Target, the molybdopterin synthase sulfur carrier subunit from Planctomycetales: MNVEVKLFAVAKQLSGTESISVELPADATVEELREAISEQHAELRDITARAMIAINAEYVNNKASVPADSEIALIPPVSGG

Starting minibinder, 89 residues: SPEAEKTERFIKSVQRKAAKSEKLRPILVRDAAAILRKHGPEETLALFLEIVFSGRPLLGVKVFLKAVKQNPKVRASGKKLAEKLKALQ

This is the structural model for those sequences.
């Protein structure tokens, strides 16, 4: 399946686009999504390792499944004080 | 019918999410952004505004709450607003 991943801030700058298409197997996990982003969009490898994944406006962990037709966002890390 | 009930529940869910988004957006733009402008790193403010103006205020709330948790100056200024935003979600 192909999913669209929305990009923001430094991820958008690195890719040069507001979203990317990522090919995944059915029933892929968020961990597998991160791996697929890193393989298919190498310019995002470092930021994807540090970013949060949001699915339908909820942060998800690496074990969560990626539903077909979901809205996915790659959220760069928020700096702390 | 069961199918009509499922459709009605879905529509009501979409309507509730839209209503929350409309309620949250002015609070985020006026109040949360001001705190991040004053006390947060500039890149956190930029990310926050980009997400809110992309039409994703619920995700914008998550970004702000994370900043409150991780940044002592944002936390000191933003704790009361963070409680309000959690109640509105």

The site spans the target's F8 loop, the A57–Y59 loop, the strand carrying I75 and the C-terminal tail. Binder helix 3 faces F8 and the tail, while helix 4 covers A57, Y59 and I75. All structures, and all gains, losses and ties in binding, are computed rather than measured.

## Round 1

The binder carrying L47Y+R56W is predicted to fall far short of the starting design. No reliable complex emerges. L47 in helix 3 had grazed target F8, I75 and P76, and loop residue R56 had formed a salt bridge with target E71. Added bulk or the lost charge could be responsible.

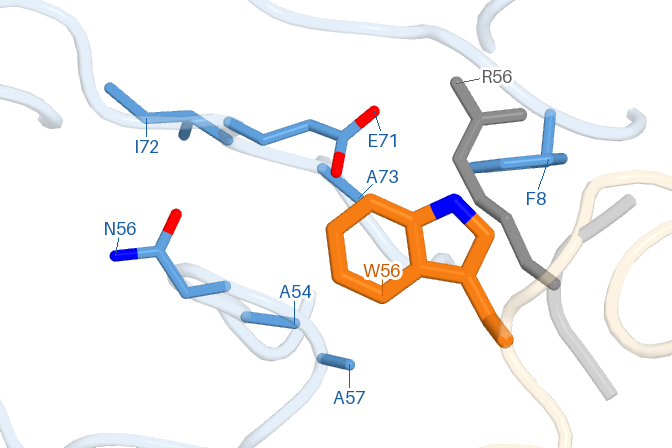
R56W near target F8, A57 and E71, with the old side chain gray, the new one orange and target residues blue. The close-ups each come from a single predicted structure, whose polar contacts are dashed; the text counts only contacts that most of the models share.

## Round 2

With K17R+K62T, the predicted hold on the target tightens. In helix 4, K62 gives up a salt bridge to target E58, while the shorter T62 hydrogen-bonds to the target's A57 backbone and still meets Y59. Neither residue at binder position 17 makes steady contact, so threonine is the likelier contributor, though it is not tested alone. Both changes enter the current lead.

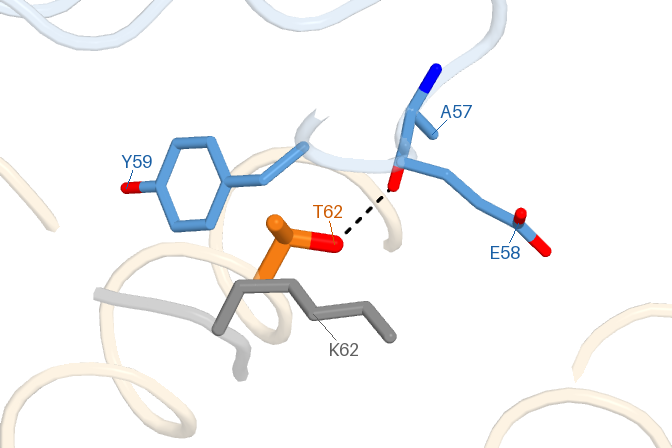
K62T beside target A57, E58 and Y59.

## Round 3

Swapping in E50D+S54D+L58Q leaves a much weaker predicted binder, with no dependable placement. E50 in helix 3 had lain against target F8, hydrogen-bonded to the A9 backbone and paired with K12. The shorter aspartate may not reach all three. The other changes add polarity where the binder had brushed target F8 and A57.

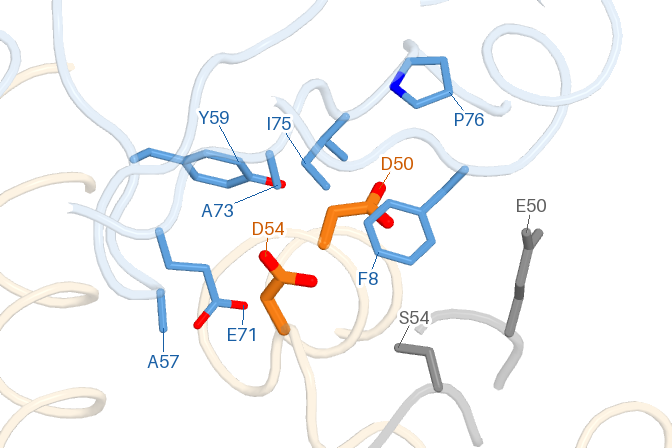
E50D+S54D laid onto the earlier pose, with target F8, A57 and I75.

## Round 4

The G40A+F53A+N71S variant is predicted to outperform the current lead. Loop residue S71 touches target G80 and hydrogen-bonds to its backbone, where asparagine had no steady contact. A40 skims the same glycine, and position 53 stays off the interface. Binder T44 trades contact with target V78 for a backbone hydrogen bond at S79, and P41 gains target G80 and G81. A better grip on the tail plausibly explains the gain, and all three changes are kept.

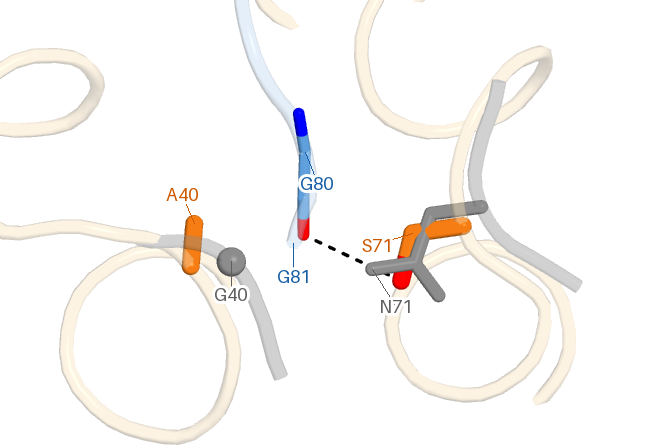
N71S+G40A beside target G80 and G81.

## Round 5

With I51L+Q70M, the modelled hold loosens. L51 in helix 3 keeps target F8 and adds I75, but methionine in helix 4 cannot replace Q70's hydrogen bonds to the target's V78 and G80 backbone. Binder P41 also loses the terminal glycines. These losses may outweigh the extra hydrophobic contact.

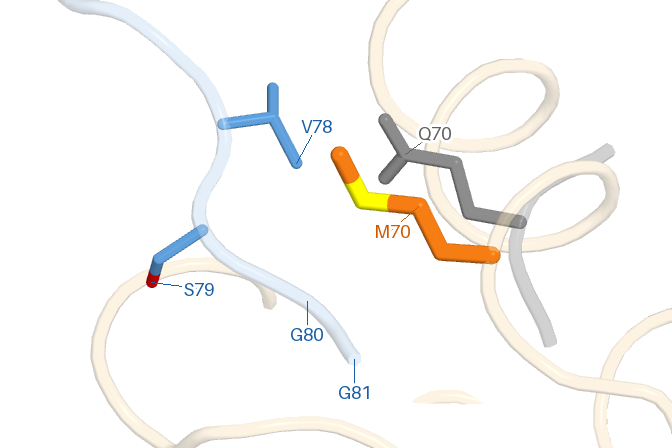
Q70M with target V78–G81, the old binder laid onto the new pose.

## Round 6

Introducing L58F+T62I+V74F greatly weakens predicted binding. I62 still meets target Y59 but lacks the hydroxyl suited to bonding with the A57 backbone. F58 loses leucine's light touch on that alanine, while F74 in helix 5 rests against target G80. Binder L59 also loses target F8, suggesting that helix 4 sits less well.

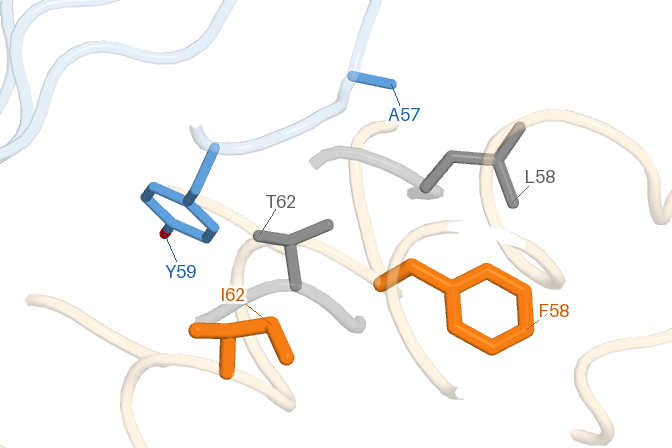
T62I+L58F near target A57 and Y59.

## Round 7

The binder carrying K66H roughly matches the current lead in predicted binding and is not carried forward. This helix 4 position retains target Y59 but releases V78. Binder T44 and L47 pick up that valine as V63 and Q70 lose it, so the exchanges may cancel.

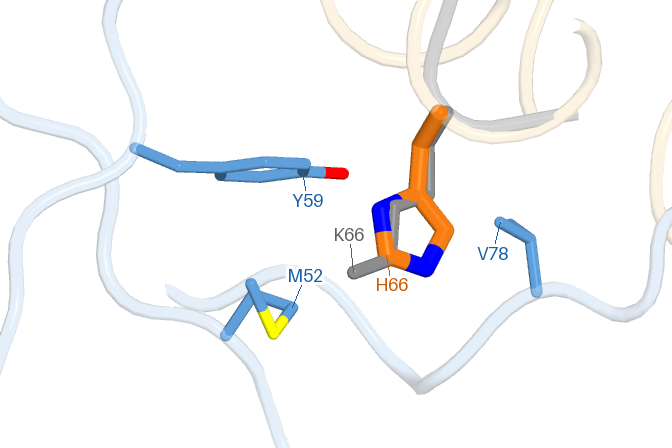
K66H among target M52, Y59 and V78.

## Round 8

With L47F+E50D+L59F, the predicted hold loosens sharply, and no convincing complex forms. L47 had contacted target P76, and L59 in helix 4 had nestled among target F8, A57 and I75. Aromatic rings may crowd these spaces, although the shortening of E50 could also account for the result.

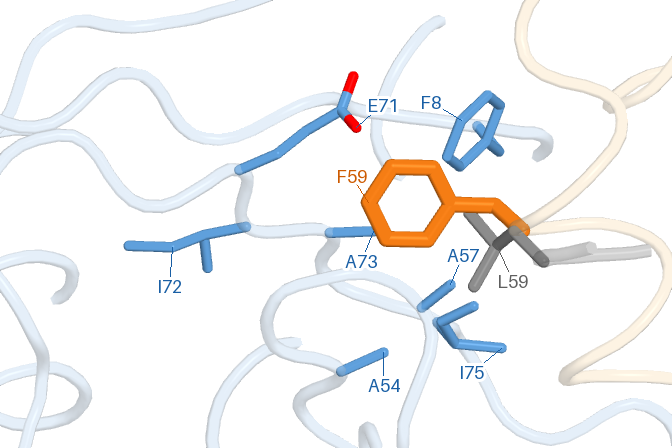
L59F near target F8, A57 and I75.

## Round 9

Swapping in E50V+I51L gives a far weaker predicted binder whose position is unresolved. Both original residues had flanked target F8. Valine cannot reproduce glutamate's bonds to target A9 and K12, and since L51 permitted a defined complex in round 5, E50V is the stronger suspect.

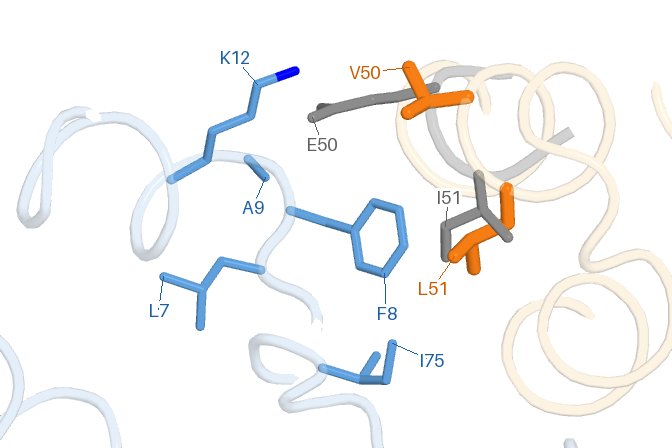
E50V+I51L laid onto the earlier pose, with target F8, A9, K12 and I75.

## Round 10

The L59N+Q70I variant is computed to bind far less well than the current lead and finds no reliable orientation. Asparagine brings a polar amide to the hydrophobic patch of target F8, A57 and I75, while isoleucine removes the amide that bonded to the tail's backbone. Either mismatch could be costly.

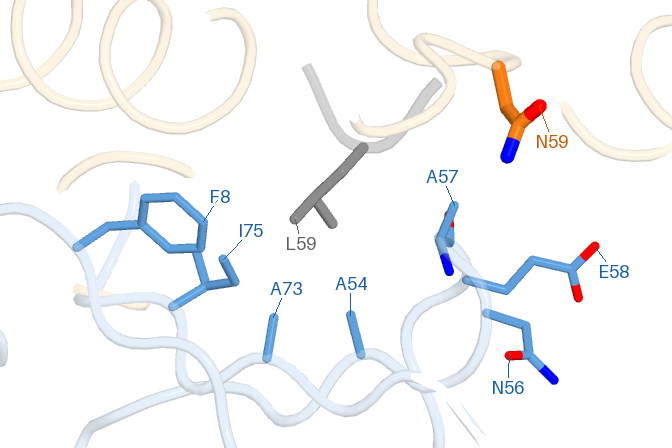
L59N laid onto the earlier pose, with target F8, A57 and I75.

## Round 11

With E50P+I51F+A67G, the modelled hold is much looser, and the arrangement is uncertain. Proline removes E50's polar links to target A9 and K12, and phenylalanine adds bulk beside target F8. A67 had only grazed the tail, but proline and glycine may also destabilize binder helices 3 and 4.

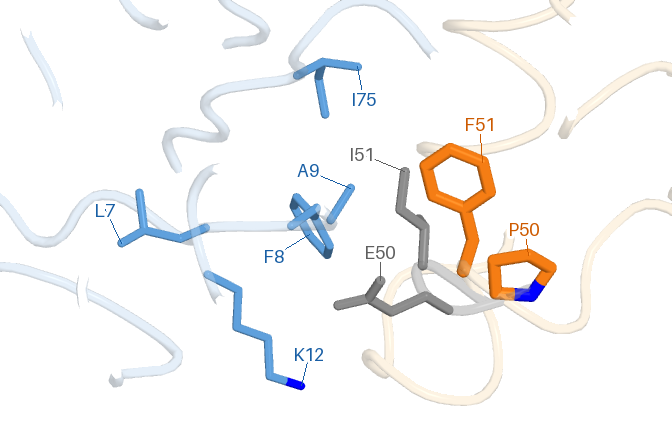
E50P+I51F near target F8, A9, K12 and I75.

## Round 12

Introducing T62I+S71N leaves a far weaker predicted binder. I62 spreads across target M52, E58, Y59 and I75 but loses the hydrogen bond to A57. Restoring N71 removes the bond to target G80, and binder T44 loses its bond to S79. The broader contact apparently cannot replace these links to the backbone.

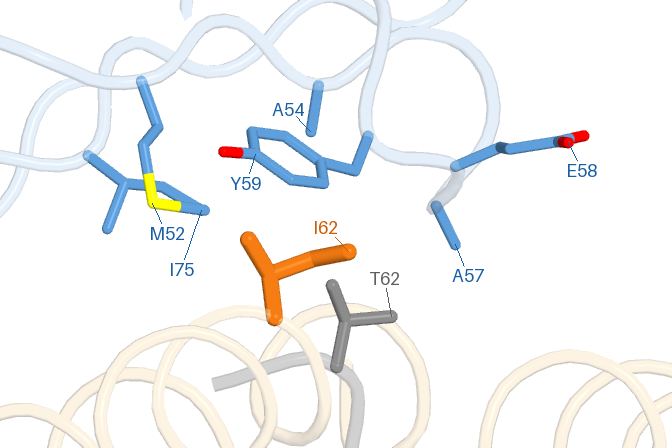
T62I among target M52, A57, E58, Y59 and I75.

## Round 13

The binder carrying L59V is predicted to underperform the current lead. Valine keeps target A57 but loses F8 and I75, suggesting that leucine's extra length is needed to span the patch. Binder P41 and T44 also lose tail contacts, and new salt bridges from binder K12 and R16 to target E58 do not make up the difference.

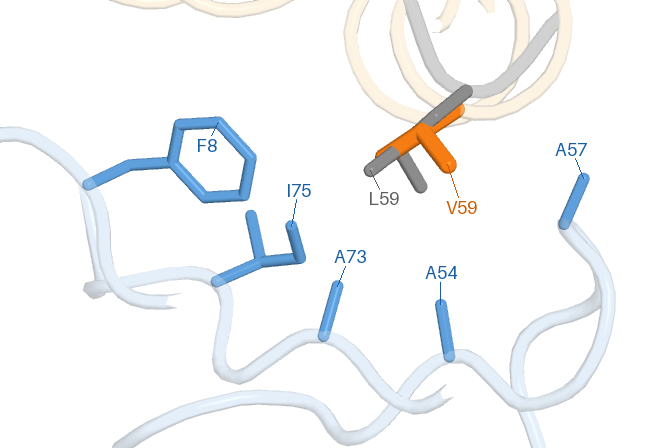
L59V near target F8, A57 and I75.

## Round 14

With S54Y+R56Q+K66R, the computed hold weakens greatly. Y54 in helix 3 contacts target F8 more fully than serine did, but neutral Q56 forfeits the salt bridge to target E71. R66 exchanges target Y59 and V78 for a backbone hydrogen bond at P76, while binder P41 and T44 lose tail contacts. Several losses could contribute.

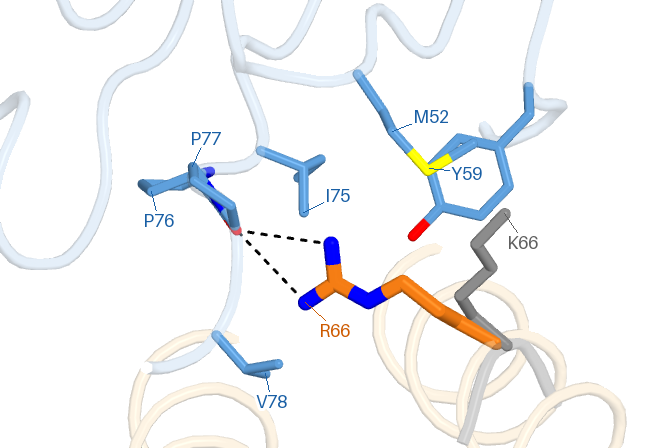
K66R among target Y59, P76 and V78.

## Round 15

Swapping in L47F+L59A produces a much poorer predicted binder, without a trustworthy bound structure. Alanine probably leaves a gap against target F8 and I75, consistent with the valine result, while phenylalanine may crowd target P76.

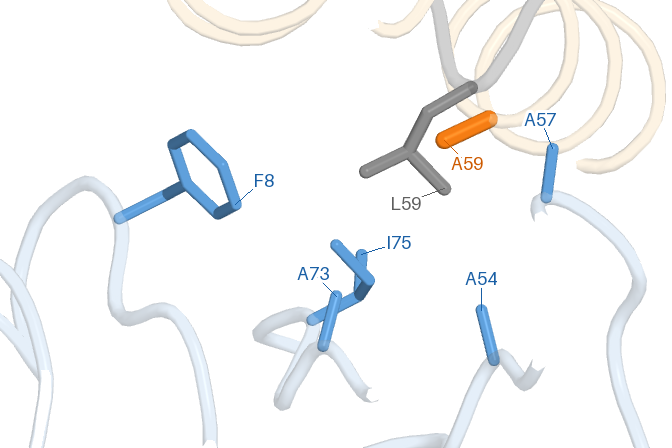
L59A laid onto the earlier pose, with target F8, A57 and I75.

## Round 16

The H39F variant is predicted to outperform the current lead and replaces it. This helix 2 position merely shifts from brushing target G80 to brushing G81. Elsewhere, binder K12 and R16 gain salt bridges to target E58, while V63, K66 and Q70 lose V78. Those bridges also appeared in weaker variants, so the contacts do not clearly explain the gain.

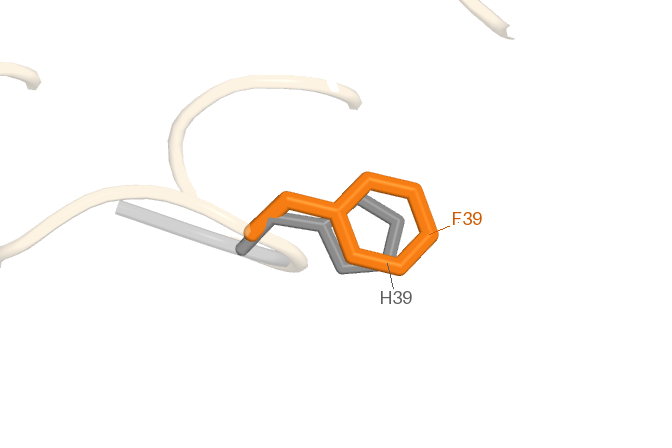
H39F, with no target residue close enough to be drawn.

## What the predictions favor

The best design carries K17R+H39F+G40A+F53A+K62T+N71S and is predicted to bind far better than the start, with a confidently modelled interface.

Final sequence: SPEAEKTERFIKSVQRRAAKSEKLRPILVRDAAAILRKFAPEETLALFLEIVASGRPLLGVTVFLKAVKQSPKVRASGKKLAEKLKALQ

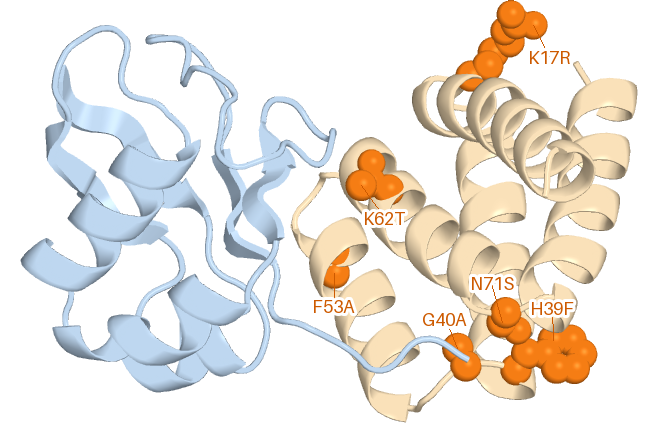
The final complex, with the target pale blue, the binder pale orange and side chains that differ from the start as orange spheres.

The predictions favor leucine at binder position 59, spanning target F8, A57 and I75, with I51 also against F8. Glutamate at 50 reaches the target's A9 backbone and K12, and arginine at 56 pairs with target E71. Small or polar side chains suit the exposed backbone: T62 at target A57, and T44, Q70 and S71 along the tail. Phenylalanine is preferred to histidine at 39, for unclear reasons.

The predictions disfavor shortening L59. They also caution against replacing E50 or R56, placing aromatic rings at 47, and putting hydrophobic residues at 62 or 70, although these changes were tested only in combination with others.